# Mutating a nanobody against a Chryseobacterium SmpA/OmlA protein

The target is a lipoprotein SmpA/OmlA domain-containing protein from Chryseobacterium sp. Leaf180, possibly just one domain of it. The site is a set of strands with aromatic and charged side chains, plus the adjoining loops.

Target: MDAIHDRQFEKVKKGMNISECRNILGEPDESKIFDNYIMDVYYYFPMAEARFFYSQKDRKLRTTWRTDCD

Starting nanobody: QVQLQESGGGLVQAGGSLRLSCAASGSSISTQLPGWYRQAPGKQREFVAISVNEDLVYAGSVKGRFTISRDNAKNTVYLQMNSLEPEDTAVYYCNVETRKGKYWGQGTQVTVSA

The two are predicted to dock like this:
Amino acid sequence: MDAIHDRQFEKVKKGMNISECRNILGEPDESKIFDNYIMDVYYYFPMAEARFFYSQKDRKLRTTWRTDCD
Amino acid sequence: QVQLQESGGGLVQAGGSLRLSCAASGSSISTQLPGWYRQAPGKQREFVAISVNEDLVYAGSVKGRFTISRDNAKNTVYLQMNSLEPEDTAVYYCNVETRKGKYWGQGTQVTVSA
Repeated sequence: MDAIHDRQFEKVKKGMNISECRNILGEPDESKIFDNYIMDVYYYFPMAEARFFYSQKDRKLRTTWRTDCD
Repeated sequence: QVQLQESGGGLVQAGGSLRLSCAASGSSISTQLPGWYRQAPGKQREFVAISVNEDLVYAGSVKGRFTISRDNAKNTVYLQMNSLEPEDTAVYYCNVETRKGKYWGQGTQVTVSA
């Protein structure tokens, strides 16, 4: 449910290391490496996804993006 | 629905610059995930750049040469392409990801001559 995923996402904050975030969120469904970022993607029912962007320089979370409509 | 219109493509000599524009309508891009992709003949469409809130994400192949930006007042996203090389020749596509789906423009041709 959306409330359960929202609680997990609230535990993840900017500045956290990618390993810390993955321990909270679980292994990502997809992970892609860009020049300056690592993007982890988590898919959630019914068609939602959340994206987590970690700086390649220090592997810390910089920003996120979600498709679900809140 | 989001509608996208690219412009600014053309023919340019190697070392030159072009600025692509993508005018969006139907929804504000300020809460969306706008970006640019490209497809050269015979190749798969590849990622170029995406704007995620205040963070700008680039493909390694365009590092330091291309800059994505946006103008919220015009609901428009831009790609400034500098130091163009023949290998940058492709159709460039604007993309906007929303909570309702992904939307694509029709593409604009960029041709970089040696």

All structures and outcomes here are computed, not measured. Numbering runs sequentially along each chain, without an antibody scheme. Each variant is compared with the working design, meaning the best so far.

## L to F at position 33, V to Y at position 57

The binder's L33, in CDR1, packs against target R51 and W65, while its V57, in CDR2, sits against target F34, Y37 and F53. With both mutations, computed binding goes down. There is no reliable pose, and the two enlargements can't be judged separately.

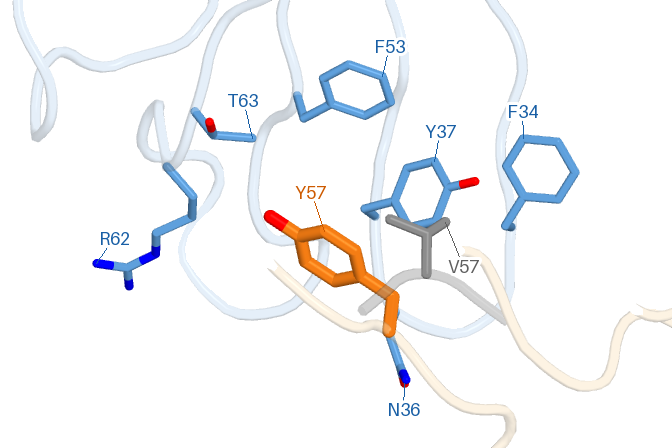
V to Y at position 57 near target F34, Y37 and F53, with the old side chain gray, the new one orange and target residues blue. Throughout, dashed lines are the polar contacts of just the one model drawn; the description keeps to bonds found in a majority of the models.

## D to H at position 55

In CDR2, D55 hydrogen-bonds to target Y37 and touches Y37 and T63. This variant is expected to be a stronger binder and becomes the working design.

Histidine keeps those contacts, packs against target R62 and hydrogen-bonds to its backbone. The ring's extra reach probably outweighs a lost hydrogen bond between binder N53 and the target's T64 backbone.

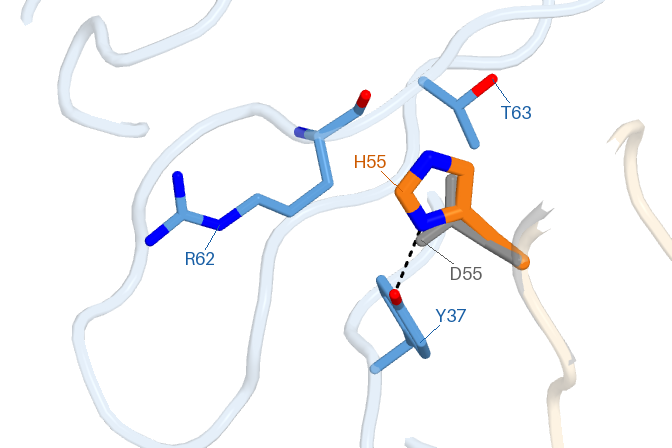
D to H at position 55, with target Y37, R62 and T63.

## L to Y at position 33

The leucine rests on target R51 and W65. Computed binding goes down sharply with tyrosine, and no dependable pose emerges. A rigid ring may fit poorly against these bulky neighbors.

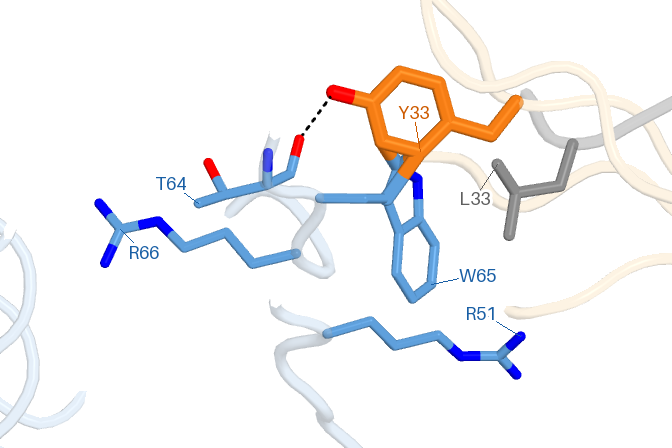
L to Y at position 33, with target R51, T64, W65 and R66.

## L to F at position 33

The same leucine, against target R51 and W65, now changes to phenylalanine alone. The variant is expected to be a much weaker binder, with an uncertain pose. Tyrosine's hydroxyl was therefore probably not the main obstacle.

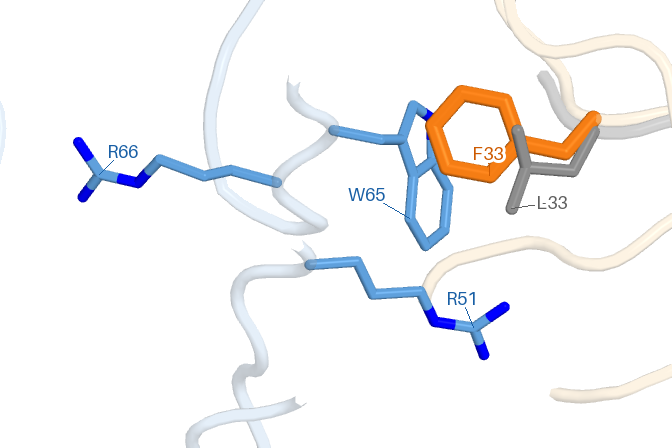
L to F at position 33, overlaid on the earlier pose beside target R51, W65 and R66.

## V to E at position 57

V57 nestles among target F34, Y37 and F53. Glutamate sends computed binding far down and leaves the pose unresolved. Burying a carboxylate among aromatic rings would likely cost hydration with little in return.

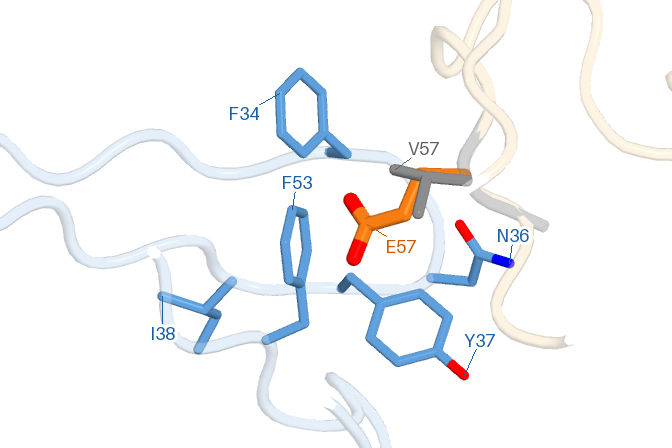
V to E at position 57, overlaid on the earlier pose near target F34, Y37 and F53.

## T to E at position 31, H to D at position 55

The backbone of T31 in CDR1 hydrogen-bonds to target W65, and H55 engages target Y37, R62 and T63. Computed binding goes down for this pair.

E31 only grazes W65, D55 lacks the R62 contacts, and binder L33 loses target R51. That fits the earlier preference for histidine, though either mutation could contribute.

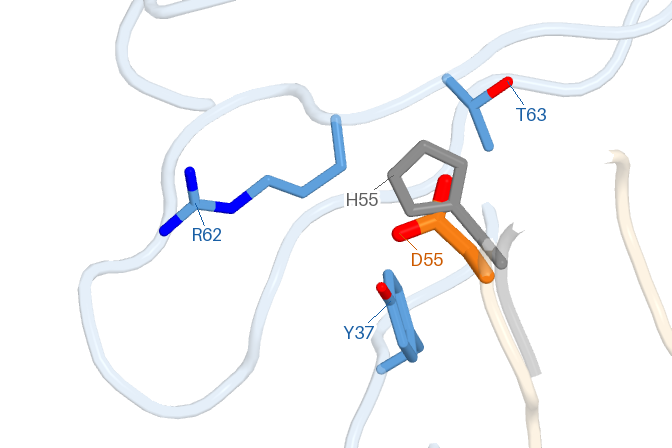
H to D at position 55, with target Y37, R62 and T63.

## V to I at position 57

Isoleucine adds one carbon to the valine that meets target F34, Y37 and F53. The result is expected to be a far weaker binder. No trustworthy pose shows why, but sensitivity to so small a change suggests a tight fit.

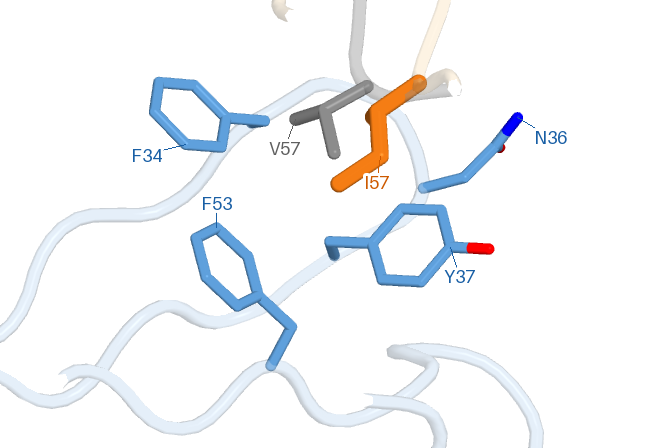
V to I at position 57, with target F34, N36, Y37 and F53.

## L to T at position 33

Here the side chain touching target R51 and W65 becomes smaller and more polar. Computed binding goes down steeply, without a settled pose. Since larger residues also fare badly, leucine's particular shape and nonpolar surface seem to matter.

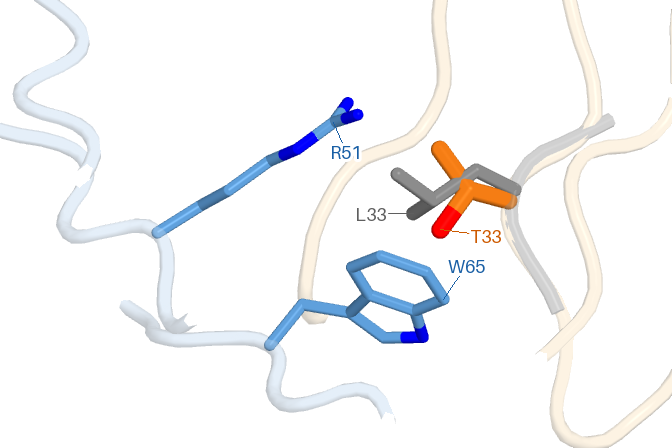
L to T at position 33, overlaid on the earlier pose beside target R51 and W65.

## I to R at position 50, R to E at position 99

I50 in CDR2 packs against target F53, and R99 in CDR3 lies along target T67 and D68. Together these mutations are expected to make a much weaker binder.

The pose is unreliable. Arginine could disrupt nonpolar packing and glutamate could repel D68, but this variant can't distinguish the two.

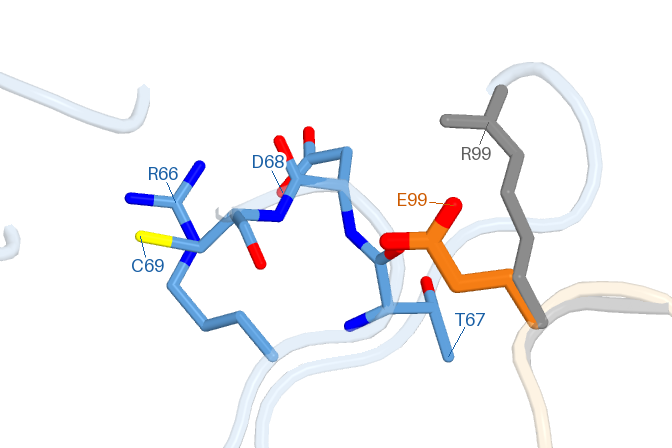
R to E at position 99, overlaid on the earlier pose near target T67, D68 and C69.

## L to I at position 56, R to K at position 99

The backbone of L56 in CDR2 hydrogen-bonds to target N36, while R99 touches target T67 and D68. Although both mutations are conservative, computed binding goes down a long way. With no convincing pose, the cause stays open.

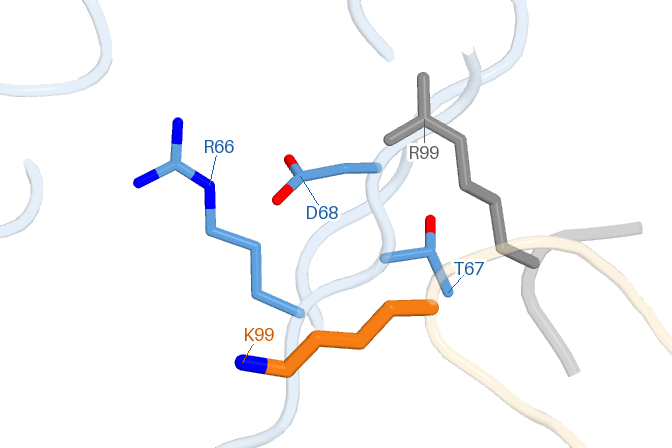
R to K at position 99, with target R66, T67 and D68.

## A to P at position 59

A59 in CDR2 only brushes target D35. With proline, the nanobody is expected to be a far weaker binder.

The local contact stays marginal. Elsewhere, binder E97 gains packing on target W65, but binder T31 loses its hydrogen bond to W65 and binder L33 loses target R51. Proline's constrained backbone may shift how the nanobody sits.

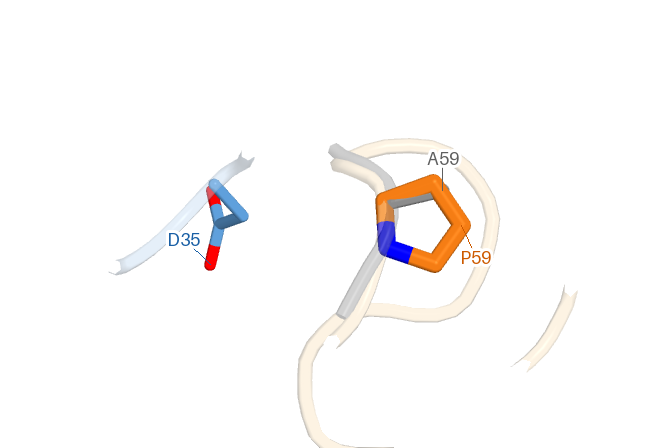
A to P at position 59, beside target D35.

## Y to W at position 58

Y58 in CDR2 uses its backbone to hydrogen-bond with target N36 and the backbone of D35. Computed binding goes up, and W58 joins H55 in the working design.

Tryptophan preserves those bonds, packs against both residues and adds a hydrogen bond to D35. Its broad ring and NH donor plausibly suit this polar loop. Binder N53 also regains the target's T64 backbone, and binder K63 forms a salt bridge with D35.

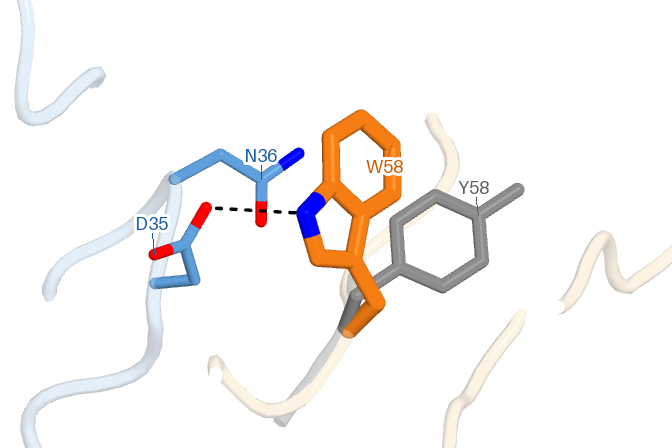
Y to W at position 58, with target D35 and N36.

## L to F at position 33, with W58 present

L33 still packs against target R51 and W65. In this background, phenylalanine is expected to give a weaker binder.

This time the pose holds, and F33 also reaches target F53. However, binder T31 loses its hydrogen bond to W65 and binder K63 leaves target D35, suggesting the ring fits at the expense of other contacts.

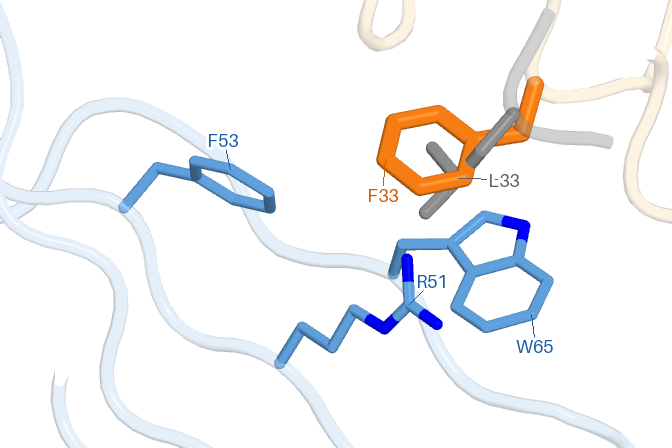
L to F at position 33, with target R51, F53 and W65.

## H to W at position 55

H55 hydrogen-bonds to target Y37 and rests on R62 and T63. Computed binding goes down heavily with tryptophan, and the pose becomes doubtful. A space that suits histidine may be too small for a double ring.

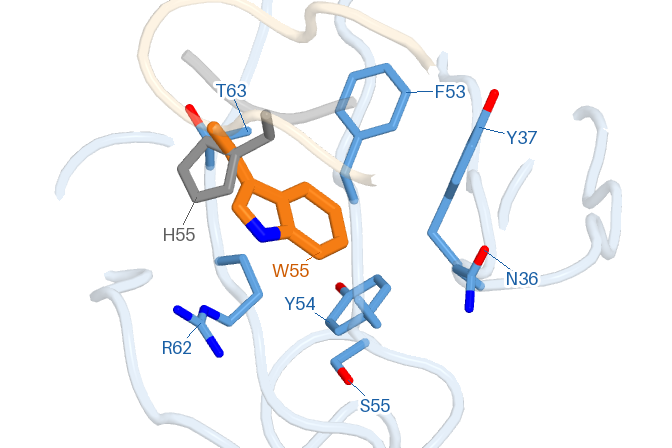
H to W at position 55, with target residues including Y37, R62 and T63.

## G to R at position 101

G101 in CDR3 has no persistent target contact. Computed binding stays about level, and the mutation isn't kept. Arginine finds no steady partner either, while the binder's T31 hydrogen bond to target W65 and L33 packing on target R51 disappear without evident cost.

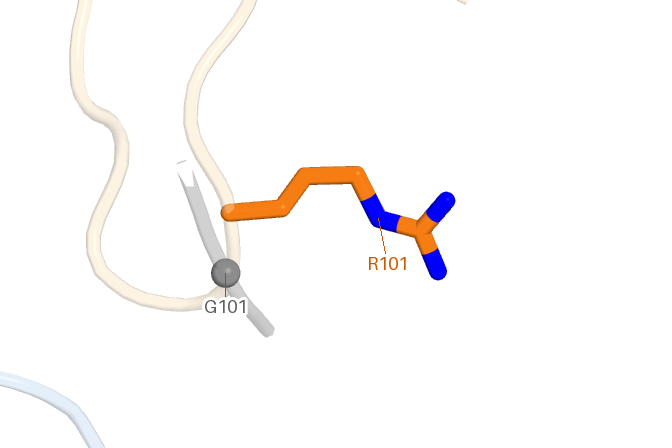
G to R at position 101, with no target residue close enough to draw.

## L to F at position 33, V to K at position 57

L33 contacts target R51 and W65, and V57 contacts target F34, Y37 and F53. This combination is expected to be a much weaker binder and has no reliable pose. Phenylalanine alone costs less in this background, so lysine probably adds a penalty, perhaps through its length and charge.

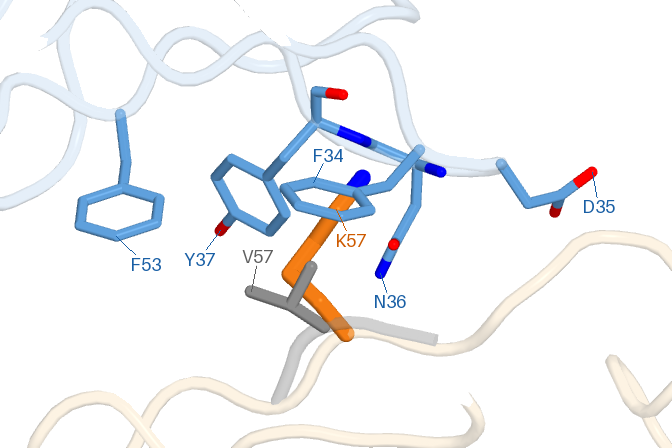
V to K at position 57, overlaid on the earlier pose near target F34, Y37 and F53.

## R to E at position 99

In the working design, R99 packs against target T67. Reversing its charge makes computed binding go down.

E99 still touches T67, but binder K63 loses its packing and salt bridge with target D35. Repulsion from the target's nearby D70 is possible, though the contacts don't establish it.

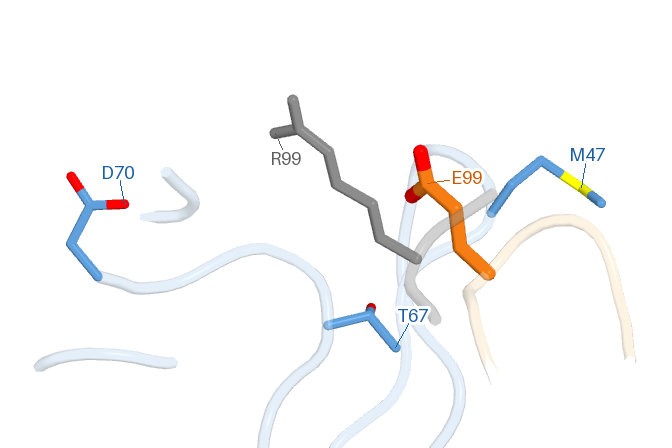
R to E at position 99, with target M47, T67 and D70.

## E to T at position 97

E97 in CDR3 forms a salt bridge with target R51. Computed binding is essentially unchanged, so the working design stays. Threonine packs against target W65 instead, which may compensate for the lost ion pair.

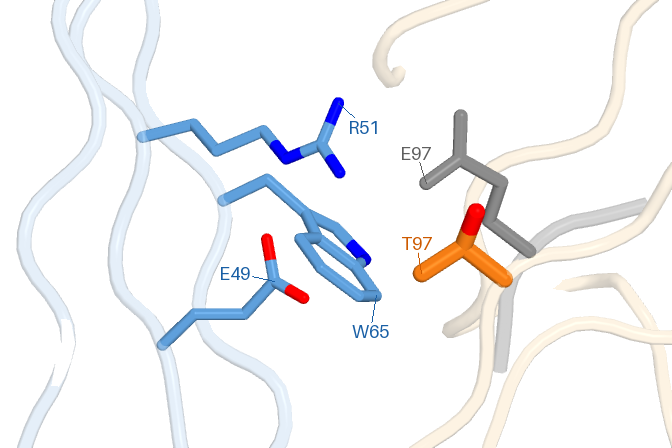
E to T at position 97, with target E49, R51 and W65.

## Q to Y at position 32, G to R at position 101

Q32 in CDR1 just grazes target W65, and G101 has no steady partner. The variant is expected to be a stronger binder, and both mutations are kept.

Neither new side chain gains appreciable contact. Instead, binder T98 packs against target W65 and T67, and binder R99 reaches target Y43, while the binder's T31 hydrogen bond and K63 contacts are lost. The benefit may come indirectly from CDR3 repositioning. R101 alone was neutral, which points to Y32 or the combination.

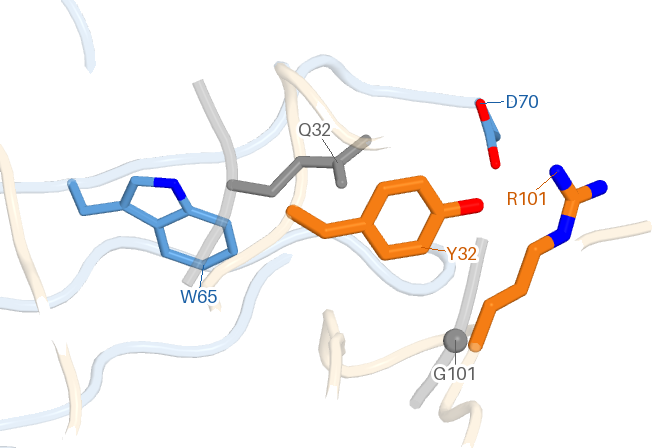
Q to Y at position 32 and G to R at position 101, with target W65 and D70.

## The resulting design

The best design overall carries Y32, H55, W58 and R101. It is expected to be a much stronger binder than the starting nanobody, and its interface is confidently modelled.

Final nanobody: QVQLQESGGGLVQAGGSLRLSCAASGSSISTYLPGWYRQAPGKQREFVAISVNEHLVWAGSVKGRFTISRDNAKNTVYLQMNSLEPEDTAVYYCNVETRKRKYWGQGTQVTVSA

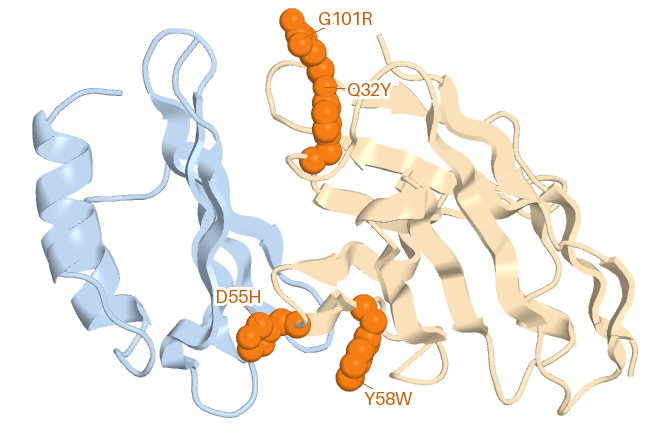
The final complex, with the target pale blue, the binder pale orange and mutated side chains as orange spheres.

## What this target wants

The predictions favor closely fitted nonpolar side chains against the target's aromatics: binder L33 on R51 and W65, and binder V57 among F34, Y37 and F53. Binder F47, I50 and V52 extend that packing.

Alongside it, they favor rings that can hydrogen-bond: binder H55 by target Y37 and R62, and binder W58 on target D35 and N36. The binder's backbone bonds from positions 56 and 58 to that loop persist from start to finish.

In the final model, CDR3 brings positive side chains to an acidic region. Binder R99 lies against target Y43, M47 and E49, and binder K100 pairs with target D70. The salt bridges from binder E97 and K63 appear dispensable.

The predictions argue against aromatics or threonine at binder position 33, extra bulk or charge at 57, tryptophan at 55, proline at 59 and glutamate at 99.